# Editing an antibody Fv against Vampirovibrio acylphosphatase

The target, an acylphosphatase from Vampirovibrio: MSSKNATDMLVAKRIIVSGKVQGVGFRYGLAEVARGLHIWGWCRNVPDGTVEAFLQGEAGRMAQVLEWIRQGPPGARVQQVRIEDQAVLEPMLEETIQVFEIRR

The starting antibody Fv: VH: EVQLQQSGTVLARPGASVKMSCEASGYTFNEDFAHWLKKRPGQGLEWIGTIAENGTYISYNQRFKGKAKLTAVTSTSTAYMELSSLTNEDSAVYYCTRLEFTDGDDEIVTYWGQGTTLTVSS VL: DIQMTQTTSSLSASLGDRVTISCRASQDISNLLTWYQQKPDGTVKLLIYYTSTLKSGVPSRFSGSGSGTDYSLTISNLEQEDVANYFCQQDVYGPRTFGGGTKLEIK

Folding the sequences together gives this model.
Amino acid sequence: MSSKNATDMLVAKRIIVSGKVQGVGFRYGLAEVARGLHIWGWCRNVPDGTVEAFLQGEAGRMAQVLEWIRQGPPGARVQQVRIEDQAVLEPMLEETIQVFEIRR
Amino acid sequence: EVQLQQSGTVLARPGASVKMSCEASGYTFNEDFAHWLKKRPGQGLEWIGTIAENGTYISYNQRFKGKAKLTAVTSTSTAYMELSSLTNEDSAVYYCTRLEFTDGDDEIVTYWGQGTTLTVSS
Amino acid sequence: DIQMTQTTSSLSASLGDRVTISCRASQDISNLLTWYQQKPDGTVKLLIYYTSTLKSGVPSRFSGSGSGTDYSLTISNLEQEDVANYFCQQDVYGPRTFGGGTKLEIK
Repeated sequence: MSSKNATDMLVAKRIIVSGKVQGVGFRYGLAEVARGLHIWGWCRNVPDGTVEAFLQGEAGRMAQVLEWIRQGPPGARVQQVRIEDQAVLEPMLEETIQVFEIRR
Repeated sequence: EVQLQQSGTVLARPGASVKMSCEASGYTFNEDFAHWLKKRPGQGLEWIGTIAENGTYISYNQRFKGKAKLTAVTSTSTAYMELSSLTNEDSAVYYCTRLEFTDGDDEIVTYWGQGTTLTVSS
Repeated sequence: DIQMTQTTSSLSASLGDRVTISCRASQDISNLLTWYQQKPDGTVKLLIYYTSTLKSGVPSRFSGSGSGTDYSLTISNLEQEDVANYFCQQDVYGPRTFGGGTKLEIK
């Protein structure tokens, strides 16, 4: 069967992105990429100038989101990406919507 | 002021391919994705796919994989969509759209091209 | 795919009226709903995002409400320039999807 097989392992990551990463559309670009790859979680601007994110989803798609994060949008200058593995949060079946949120 | 200028009306025969364009101008924003939408008469809009201007990200609606191919040229701020193996069901108006984000507030600014009309007839 | 349904395809009202346009999602979309206005000349404007947040410059006679699967757009004190097609959009899962639209006409 094609890409519809659900045997791929879920992973979760907490991410801190440093550099010129606020005010450049980083959170919205991340949301676009994450939603398109079916990675859910959230991201936010931190008062210290970093962007923090929690990402959860299929490991191969996670790798693609992380590659985008290392580059960032055209106006960003990503200097460091700190990645911490997290325990996978299991959504409730049928009544849980899997979304990626931009938090303030 | 941002403007999205789409290429002109296309008349095509079944089985042909067409490549249409969407050029952004008046834009100094450093992050952007181009979205492509299909509008048939009497029906709602369908999302075709999304491409990052620098070519680092492409996502397709599954229904349009193999039908649509998205590309972009960063130096001219132009997004392209090629539709292949045309049938009369491909006759529609095609829009490109672009969202501008401001991280300092929650405002989302939406820009729409004027649309490209494609007519496929035998 | 999440289906967005606007059961009223056209709606006729008088100047000064208050009208409500409904949009229903096939599953919970967590208030991630956007309303657009398409004018007769074909131009499209975003009116409301996140269910109830008015885009800057949109007249306050427009409002949005709803949650879960049921959402609505309300236009108070209807004006001639409000003649348009109004459609909703979700961007939660998979392909973003749109309602079929509701054409608003003035009698």

The site centres on a target helix bearing Arg27, Tyr28, Glu32 and Val33, flanked by the loop at Gly23 and Val24 and the stretch from Ile97 to Val99. At the start, the heavy chain covers the helix and loop, while the light chain reaches Glu32 and the later stretch.

Binder residues carry H: for heavy or L: for light and are numbered sequentially along each chain; residues without a prefix are the target's. Each mutant is made from the template, the best design so far. Every structure is computed, and every outcome comes from comparing predicted interfaces, not from measurement.

## L:R96A

Is the L:R96A mutant predicted to be a better binder, a worse one, or equivalent?

A worse one. In the template, L:Arg96 of CDR-L3 forms a salt bridge with Glu32. Alanine has neither the charge nor the reach for this, which may be why the mutant cannot be placed reliably on the target. The arginine stays.

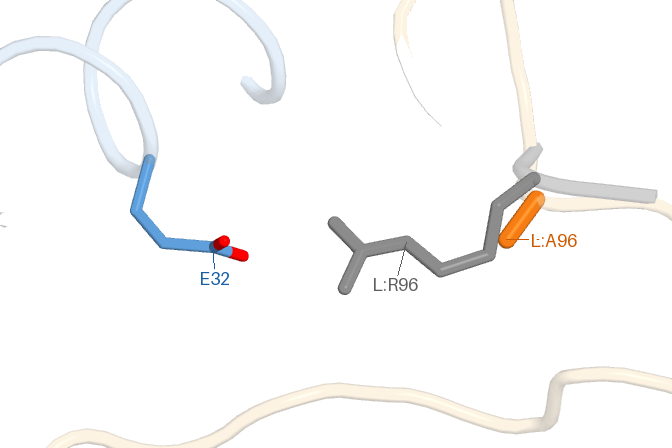
L:R96A beside Glu32, overlaid on the template's pose, with the old side chain gray, the new one orange and the target blue. Throughout, dashed lines are the polar contacts of just the one model drawn; the discussion ignores those that don't recur across predictions.

## H:T50K

Should we expect gain, loss or no change from H:T50K?

Loss. H:Thr50 in CDR-H2 rests against Glu32, whereas the lysine mutant has no dependable pose. Although lysine complements the acid's charge, it may be too long for this spot. Threonine is retained.

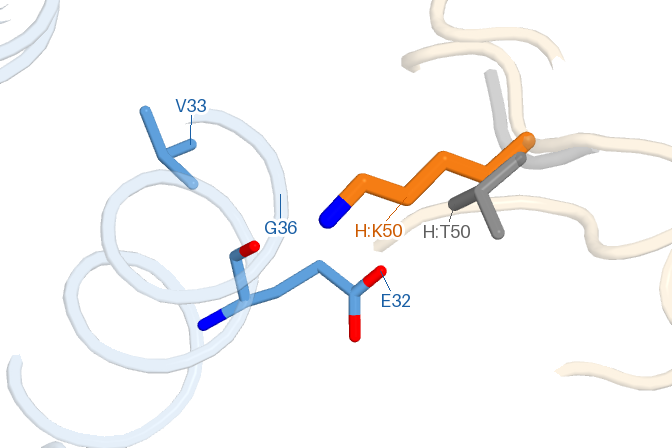
H:T50K overlaid on the template's pose, with Glu32, Val33 and Gly36.

## H:Y57F/L:V92K/L:G94H

Good or bad for predicted binding: H:Y57F/L:V92K/L:G94H?

Good, and this mutant becomes the template. In CDR-H2, H:Tyr57 lies against Val33 and Leu37; phenylalanine, the same ring without the hydroxyl, meets Glu32 and Val33. In CDR-L3, L:Lys92 keeps valine's contact with Val99 but not Ile97. L:Gly94 only grazes His38, while the larger histidine also brushes Arg35, Gly36 and Gln98.

Elsewhere, L:Leu32 leaves Val99, and L:Tyr93 loses Ile97 and its hydrogen bond to the Gln98 backbone. This comparison alone cannot assign the gain to any one edit.

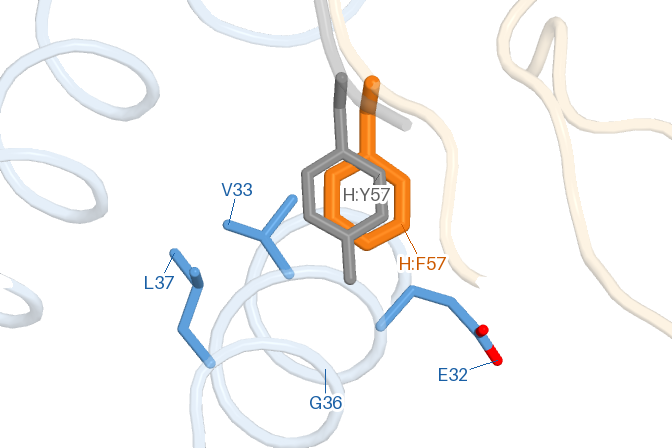
H:Y57F with Glu32, Val33, Gly36 and Leu37.

## H:F33R/H:F101I/L:R96K

Does H:F33R/H:F101I/L:R96K give better predicted affinity than the template has?

No, far poorer, so the template stands. H:Phe33 in CDR-H1 covers Gly29, Glu32 and Val33, H:Phe101 in CDR-H3 covers Gly25 and Tyr28, and L:Arg96 pairs with Glu32. No credible pose emerges for the mutant. Flat rings plausibly suit the surface that glycines leave open, but their removal cannot be separated from the change to the shorter lysine.

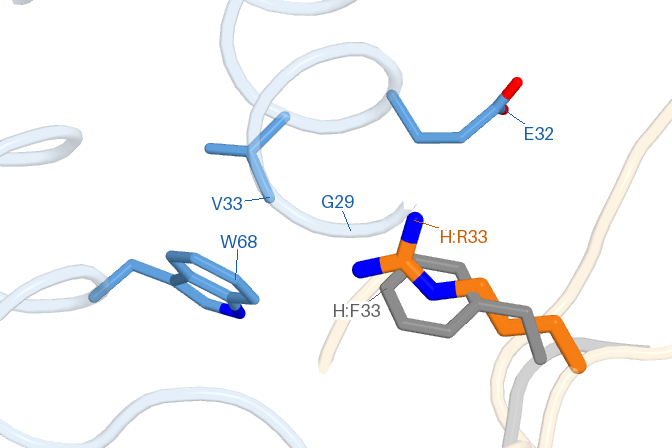
H:F33R with Gly29, Glu32, Val33 and Trp68.

## L:K92R

What is L:K92R expected to do to binding?

Likely nothing. Lysine and arginine both lean on Val99, presumably through their similar hydrocarbon stems. The template keeps lysine.

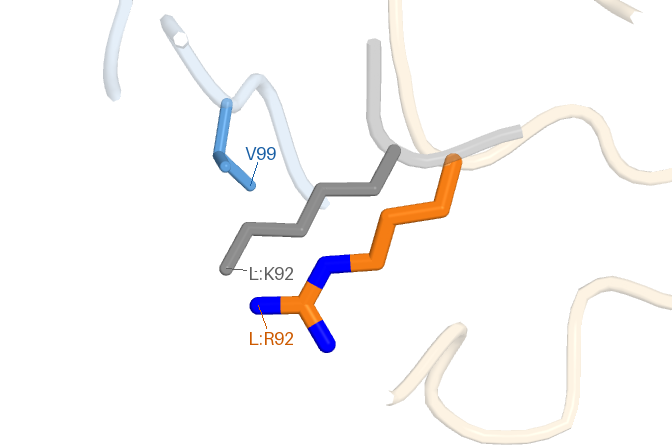
L:K92R beside Val99.

## H:N30R/H:G104Y/L:Y50R

How does H:N30R/H:G104Y/L:Y50R rate in prediction: better binder, worse binder, or equivalent?

Worse binder, and the edits are dropped. H:Asn30 in CDR-H1 sits against Val24, H:Gly104 in CDR-H3 skims Gly23 and Arg27, and L:Tyr50 in CDR-L2 has no consistent target contact. The mutant's placement is uncertain. Extra bulk beside the target loop could be responsible, but no edit is tested alone.

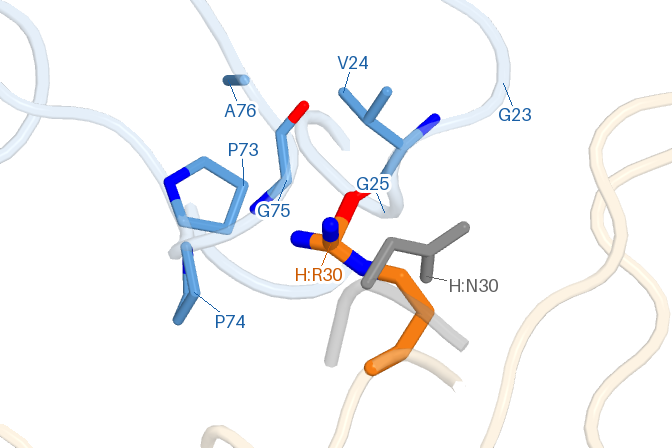
H:N30R with the target loops around Val24 and Pro74.

## L:Y93V

Is the prediction gain, loss or no change for L:Y93V?

No change. Valine touches Val99 as L:Tyr93 does, and L:Asp91 gains a backbone hydrogen bond to Arg35. A smaller hydrophobic side chain seems sufficient at this CDR-L3 position, though tyrosine remains in the template.

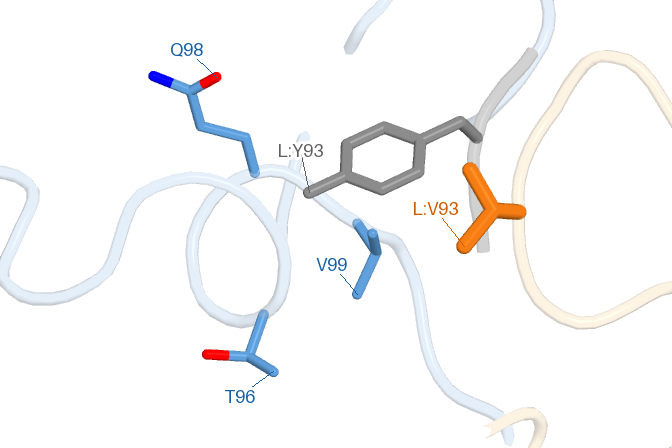
L:Y93V with Thr96, Gln98 and Val99.

## H:N54I/H:F57V/L:Y93S

Is H:N54I/H:F57V/L:Y93S good or bad for modelled binding?

Very bad, and none of it is kept. H:Asn54 in CDR-H2 has no stable target partner, but H:Phe57 lies on Glu32 and Val33, and L:Tyr93 on Val99. The mutant finds no convincing pose. Replacing both rings with small side chains may remove too much packing, although the isoleucine could also contribute.

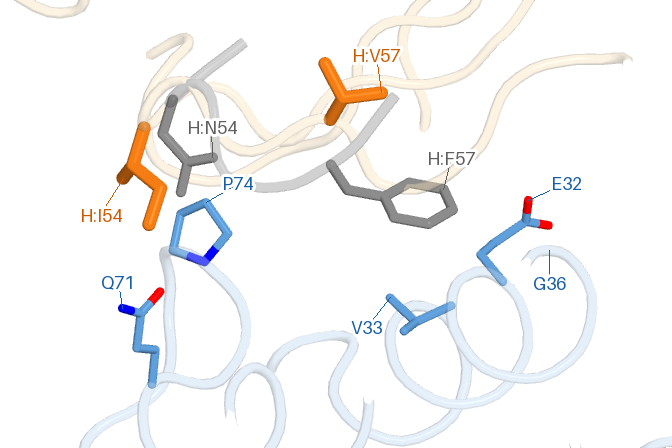
H:N54I/H:F57V with Glu32, Val33, Gly36, Gln71 and Pro74.

## H:F57W

Does H:F57W improve on the template's computed affinity?

No, it lowers it. H:Phe57 fits against Glu32 and Val33, while tryptophan leaves the pose unresolved. Its double ring may be too large for this patch of helix, so phenylalanine stays.

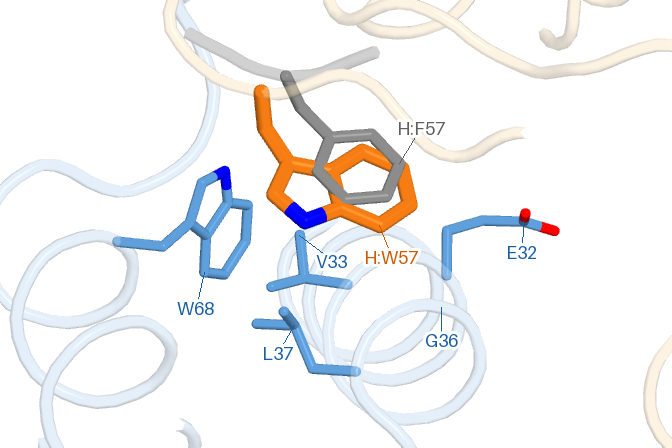
H:F57W with Glu32, Val33, Gly36, Leu37 and Trp68.

## L:H94G

What is L:H94G likely to do to predicted binding?

Likely diminish it. L:His94 makes only glancing contact with Arg35, Gly36, His38 and Gln98, yet restoring glycine leaves no trustworthy pose. This reversal suggests that histidine contributes to the earlier three-edit gain, perhaps by making CDR-L3 less flexible. It is retained.

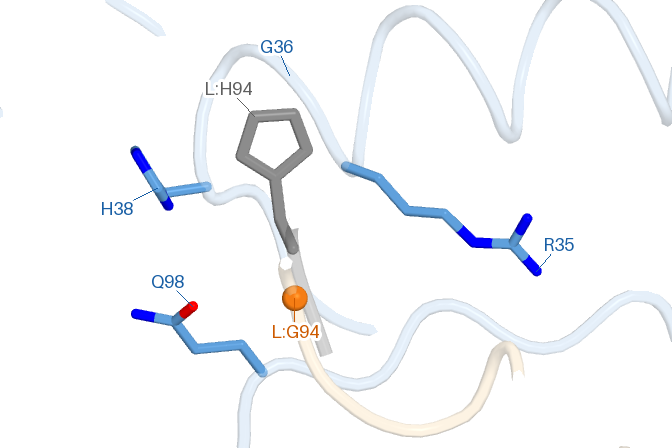
L:H94G with Arg35, Gly36, His38 and Gln98.

## H:E31Y

Does H:E31Y make a better, worse or equivalent binder in prediction?

A better one, which becomes the template. H:Glu31 in CDR-H1 grazes Gly25, Tyr28, Gly29 and Pro73; tyrosine merely brushes Pro74. These faint contacts do not explain the gain, though a neutral ring may suit the uncharged surface better than a carboxylate, which prefers water.

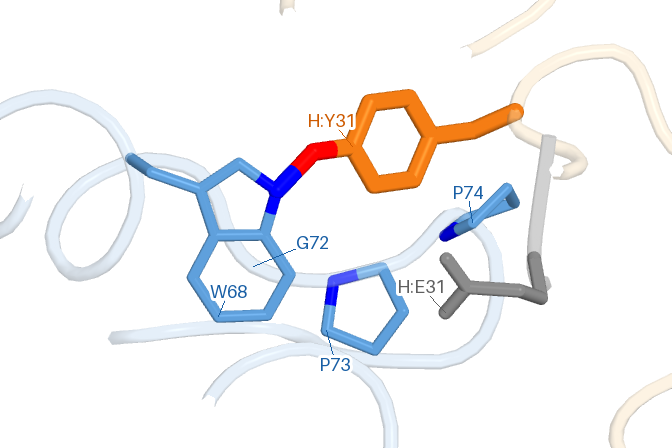
H:E31Y with Trp68, Gly72, Pro73 and Pro74, the old binder overlaid on the new pose.

## L:D91S

Gain, loss or no change in computed binding from L:D91S?

Loss. L:Asp91 in CDR-L3 forms a salt bridge with Arg35, which the short, neutral serine scarcely reaches. Elsewhere, H:Asp105 gains a hydrogen bond to the Gly23 backbone, and H:Thr50 loses its hydrogen bond and packing with Glu32. The missing charge pair is the simplest explanation, and aspartate stays.

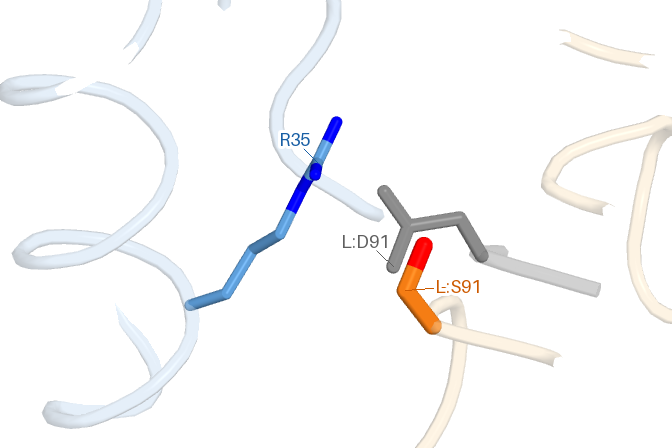
L:D91S beside Arg35.

## H:D32N

Should H:D32N be expected to be good or bad for binding?

Bad, so the template is unchanged. Aspartate and asparagine both just skim Pro74 from CDR-H1, leaving no local explanation. Farther away, L:Asp91 comes close to the like-charged Glu32, a possible source of repulsion, and H:Thr50 again loses its hold on Glu32.

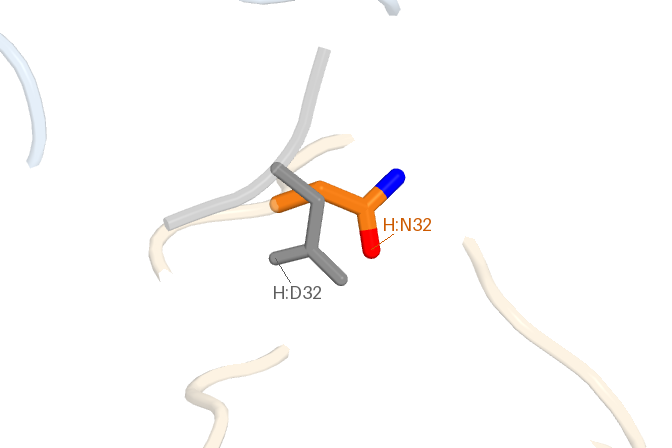
H:D32N, with no target residue near enough to draw.

## H:I108Y

Does H:I108Y give this binder better predicted affinity than the template?

Yes, far better, and it becomes the template. Isoleucine and tyrosine at this CDR-H3 position both press against Tyr28, but the broader aromatic face may match the target's ring more closely. The interface also changes elsewhere: H:Asn30 and Gly75 form a hydrogen bond between their backbones, H:Tyr31 settles on Gly25, and H:His35 meets Glu32.

H:Thr50 loses its Glu32 contacts here too, so that loss alone is unlikely to explain the previous two mutants.

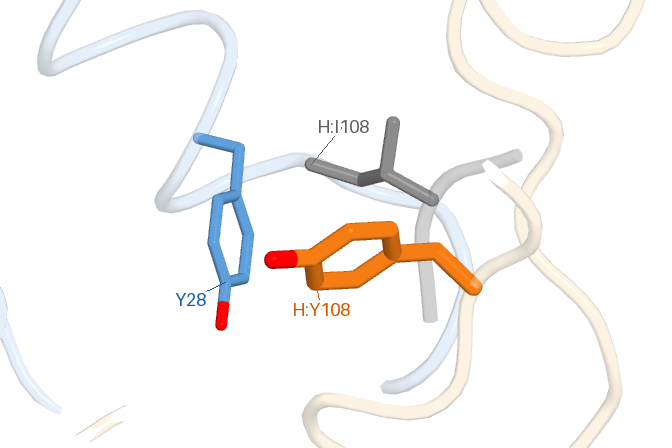
H:I108Y beside Tyr28.

## L:D28I/L:Y93N/L:R96Y

What is L:D28I/L:Y93N/L:R96Y predicted to do to binding?

Diminish it, so the template holds. In CDR-L1, L:Ile28 reaches Ile97, where aspartate has no lasting contact. L:Asn93 trades tyrosine's packing with Glu95 and Val99 for a light touch on Gln98. L:Tyr96 lies against Glu32 and hydrogen-bonds to it, but cannot supply arginine's salt bridge.

The binder shifts. H:Asp105 gains contact with Gly23 and a salt bridge with Arg27, and L:His94 hydrogen-bonds to Glu32. However, H:Asn30 loses Gly75, and H:Tyr31 leaves Gly25 and Tyr28. The new contacts apparently fail to repay the losses.

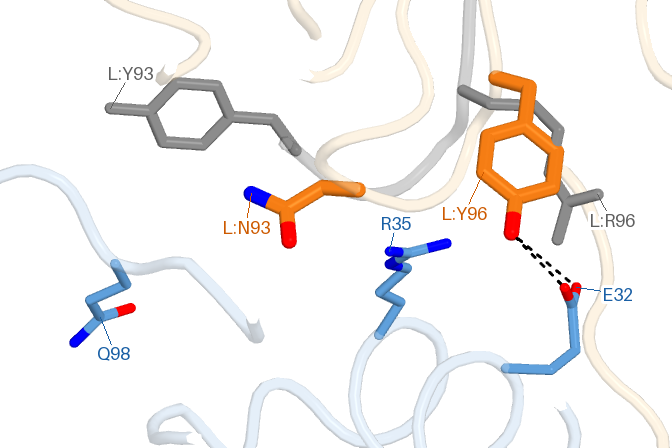
L:Y93N/L:R96Y with Glu32, Arg35 and Gln98, the old binder overlaid on the new pose.

## L:L32Y

Is L:L32Y modelled as a better binder, a worse binder, or equivalent?

A far worse binder, and leucine is kept. L:Leu32 in CDR-L1 has no persistent target contact in the template, and tyrosine only grazes Arg35 and Glu101. H:Leu99 gains packing with Tyr28 and H:Asp105 pairs with Arg27, but H:Asn30 parts from Gly75, and H:Tyr31 from Gly25 and Tyr28. The bulkier side chain may indirectly unseat CDR-H1.

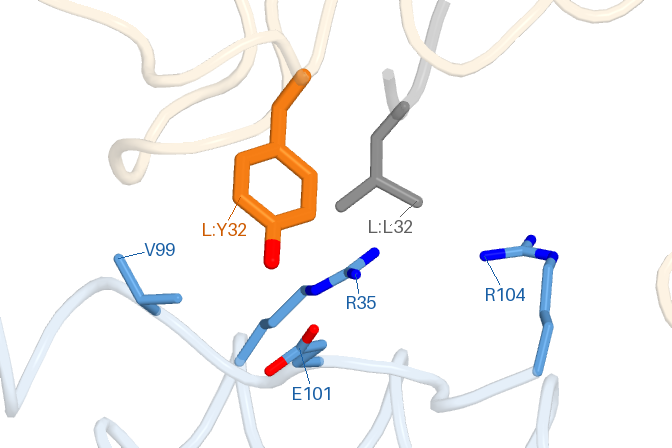
L:L32Y with Arg35, Val99, Glu101 and Arg104.

## L:D28I/L:L32Y/L:R96Y

Does L:D28I/L:L32Y/L:R96Y bring a predicted gain, loss or no change?

A large loss, and the edits are discarded. L:Ile28, like the aspartate it replaces, finds no steady partner. Unlike leucine, L:Tyr32 rests on Val99 and hydrogen-bonds to the Phe100 backbone. L:Tyr96 again exchanges the Glu32 salt bridge for packing and a hydrogen bond.

As the pose moves, H:Asp32 meets Pro73, and L:Tyr93 meets His38 and bonds to the Gln98 backbone. Yet the CDR-H1 contacts with Gly75, Gly25 and Tyr28 disappear once more, suggesting that they may matter more than these additions.

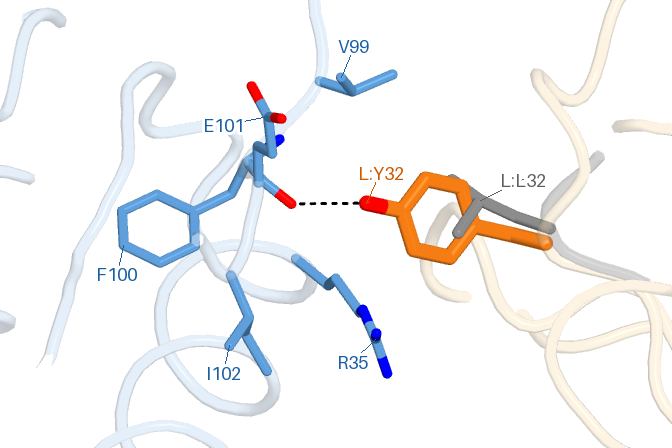
L:L32Y with Arg35, Val99, Phe100 and Glu101, the old binder overlaid on the new pose.

## The final design

The best design is the H:I108Y mutant, which carries H:E31Y/H:Y57F/H:I108Y/L:V92K/L:G94H relative to the start. It is predicted to bind far better than the starting Fv, with moderate confidence in its modelled interface.

Its sequence: VH: EVQLQQSGTVLARPGASVKMSCEASGYTFNYDFAHWLKKRPGQGLEWIGTIAENGTFISYNQRFKGKAKLTAVTSTSTAYMELSSLTNEDSAVYYCTRLEFTDGDDEYVTYWGQGTTLTVSS VL: DIQMTQTTSSLSASLGDRVTISCRASQDISNLLTWYQQKPDGTVKLLIYYTSTLKSGVPSRFSGSGSGTDYSLTISNLEQEDVANYFCQQDKYHPRTFGGGTKLEIK

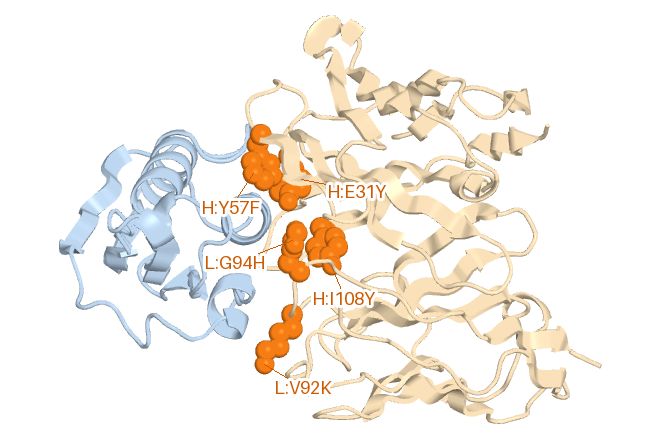
The final complex, with the target pale blue, the binder pale orange and side chains that differ from the start as orange spheres.

## What does this target want from a binder?

The predictions favor aromatic side chains along the helix and its preceding loop. H:Tyr31, H:Phe101 and H:Tyr108 gather around Tyr28, while H:Phe33 and H:Phe57 cover Glu32 and Val33. The tyrosines at H:31 and H:108 each help as single edits.

They also favor complementary charges: L:Arg96 for Glu32 and L:Asp91 for Arg35. In the final model, H:Asp106 pairs with Arg27 and Arg104, and H:Asp105 hydrogen-bonds to Asn45 and the Gly23 backbone, though neither aspartate is tested by an edit. Beside Arg35, histidine at L:94 is preferred to glycine. The Val99 edge is more tolerant, accepting lysine or arginine at L:92 and tyrosine or valine at L:93.

The predictions disfavor removing the light chain's salt bridges, or introducing lysine at H:50, tryptophan at H:57, asparagine at H:32 or tyrosine at L:32. They also argue against new light-chain contacts that come at the cost of CDR-H1's fit against Gly25, Tyr28 and Gly75.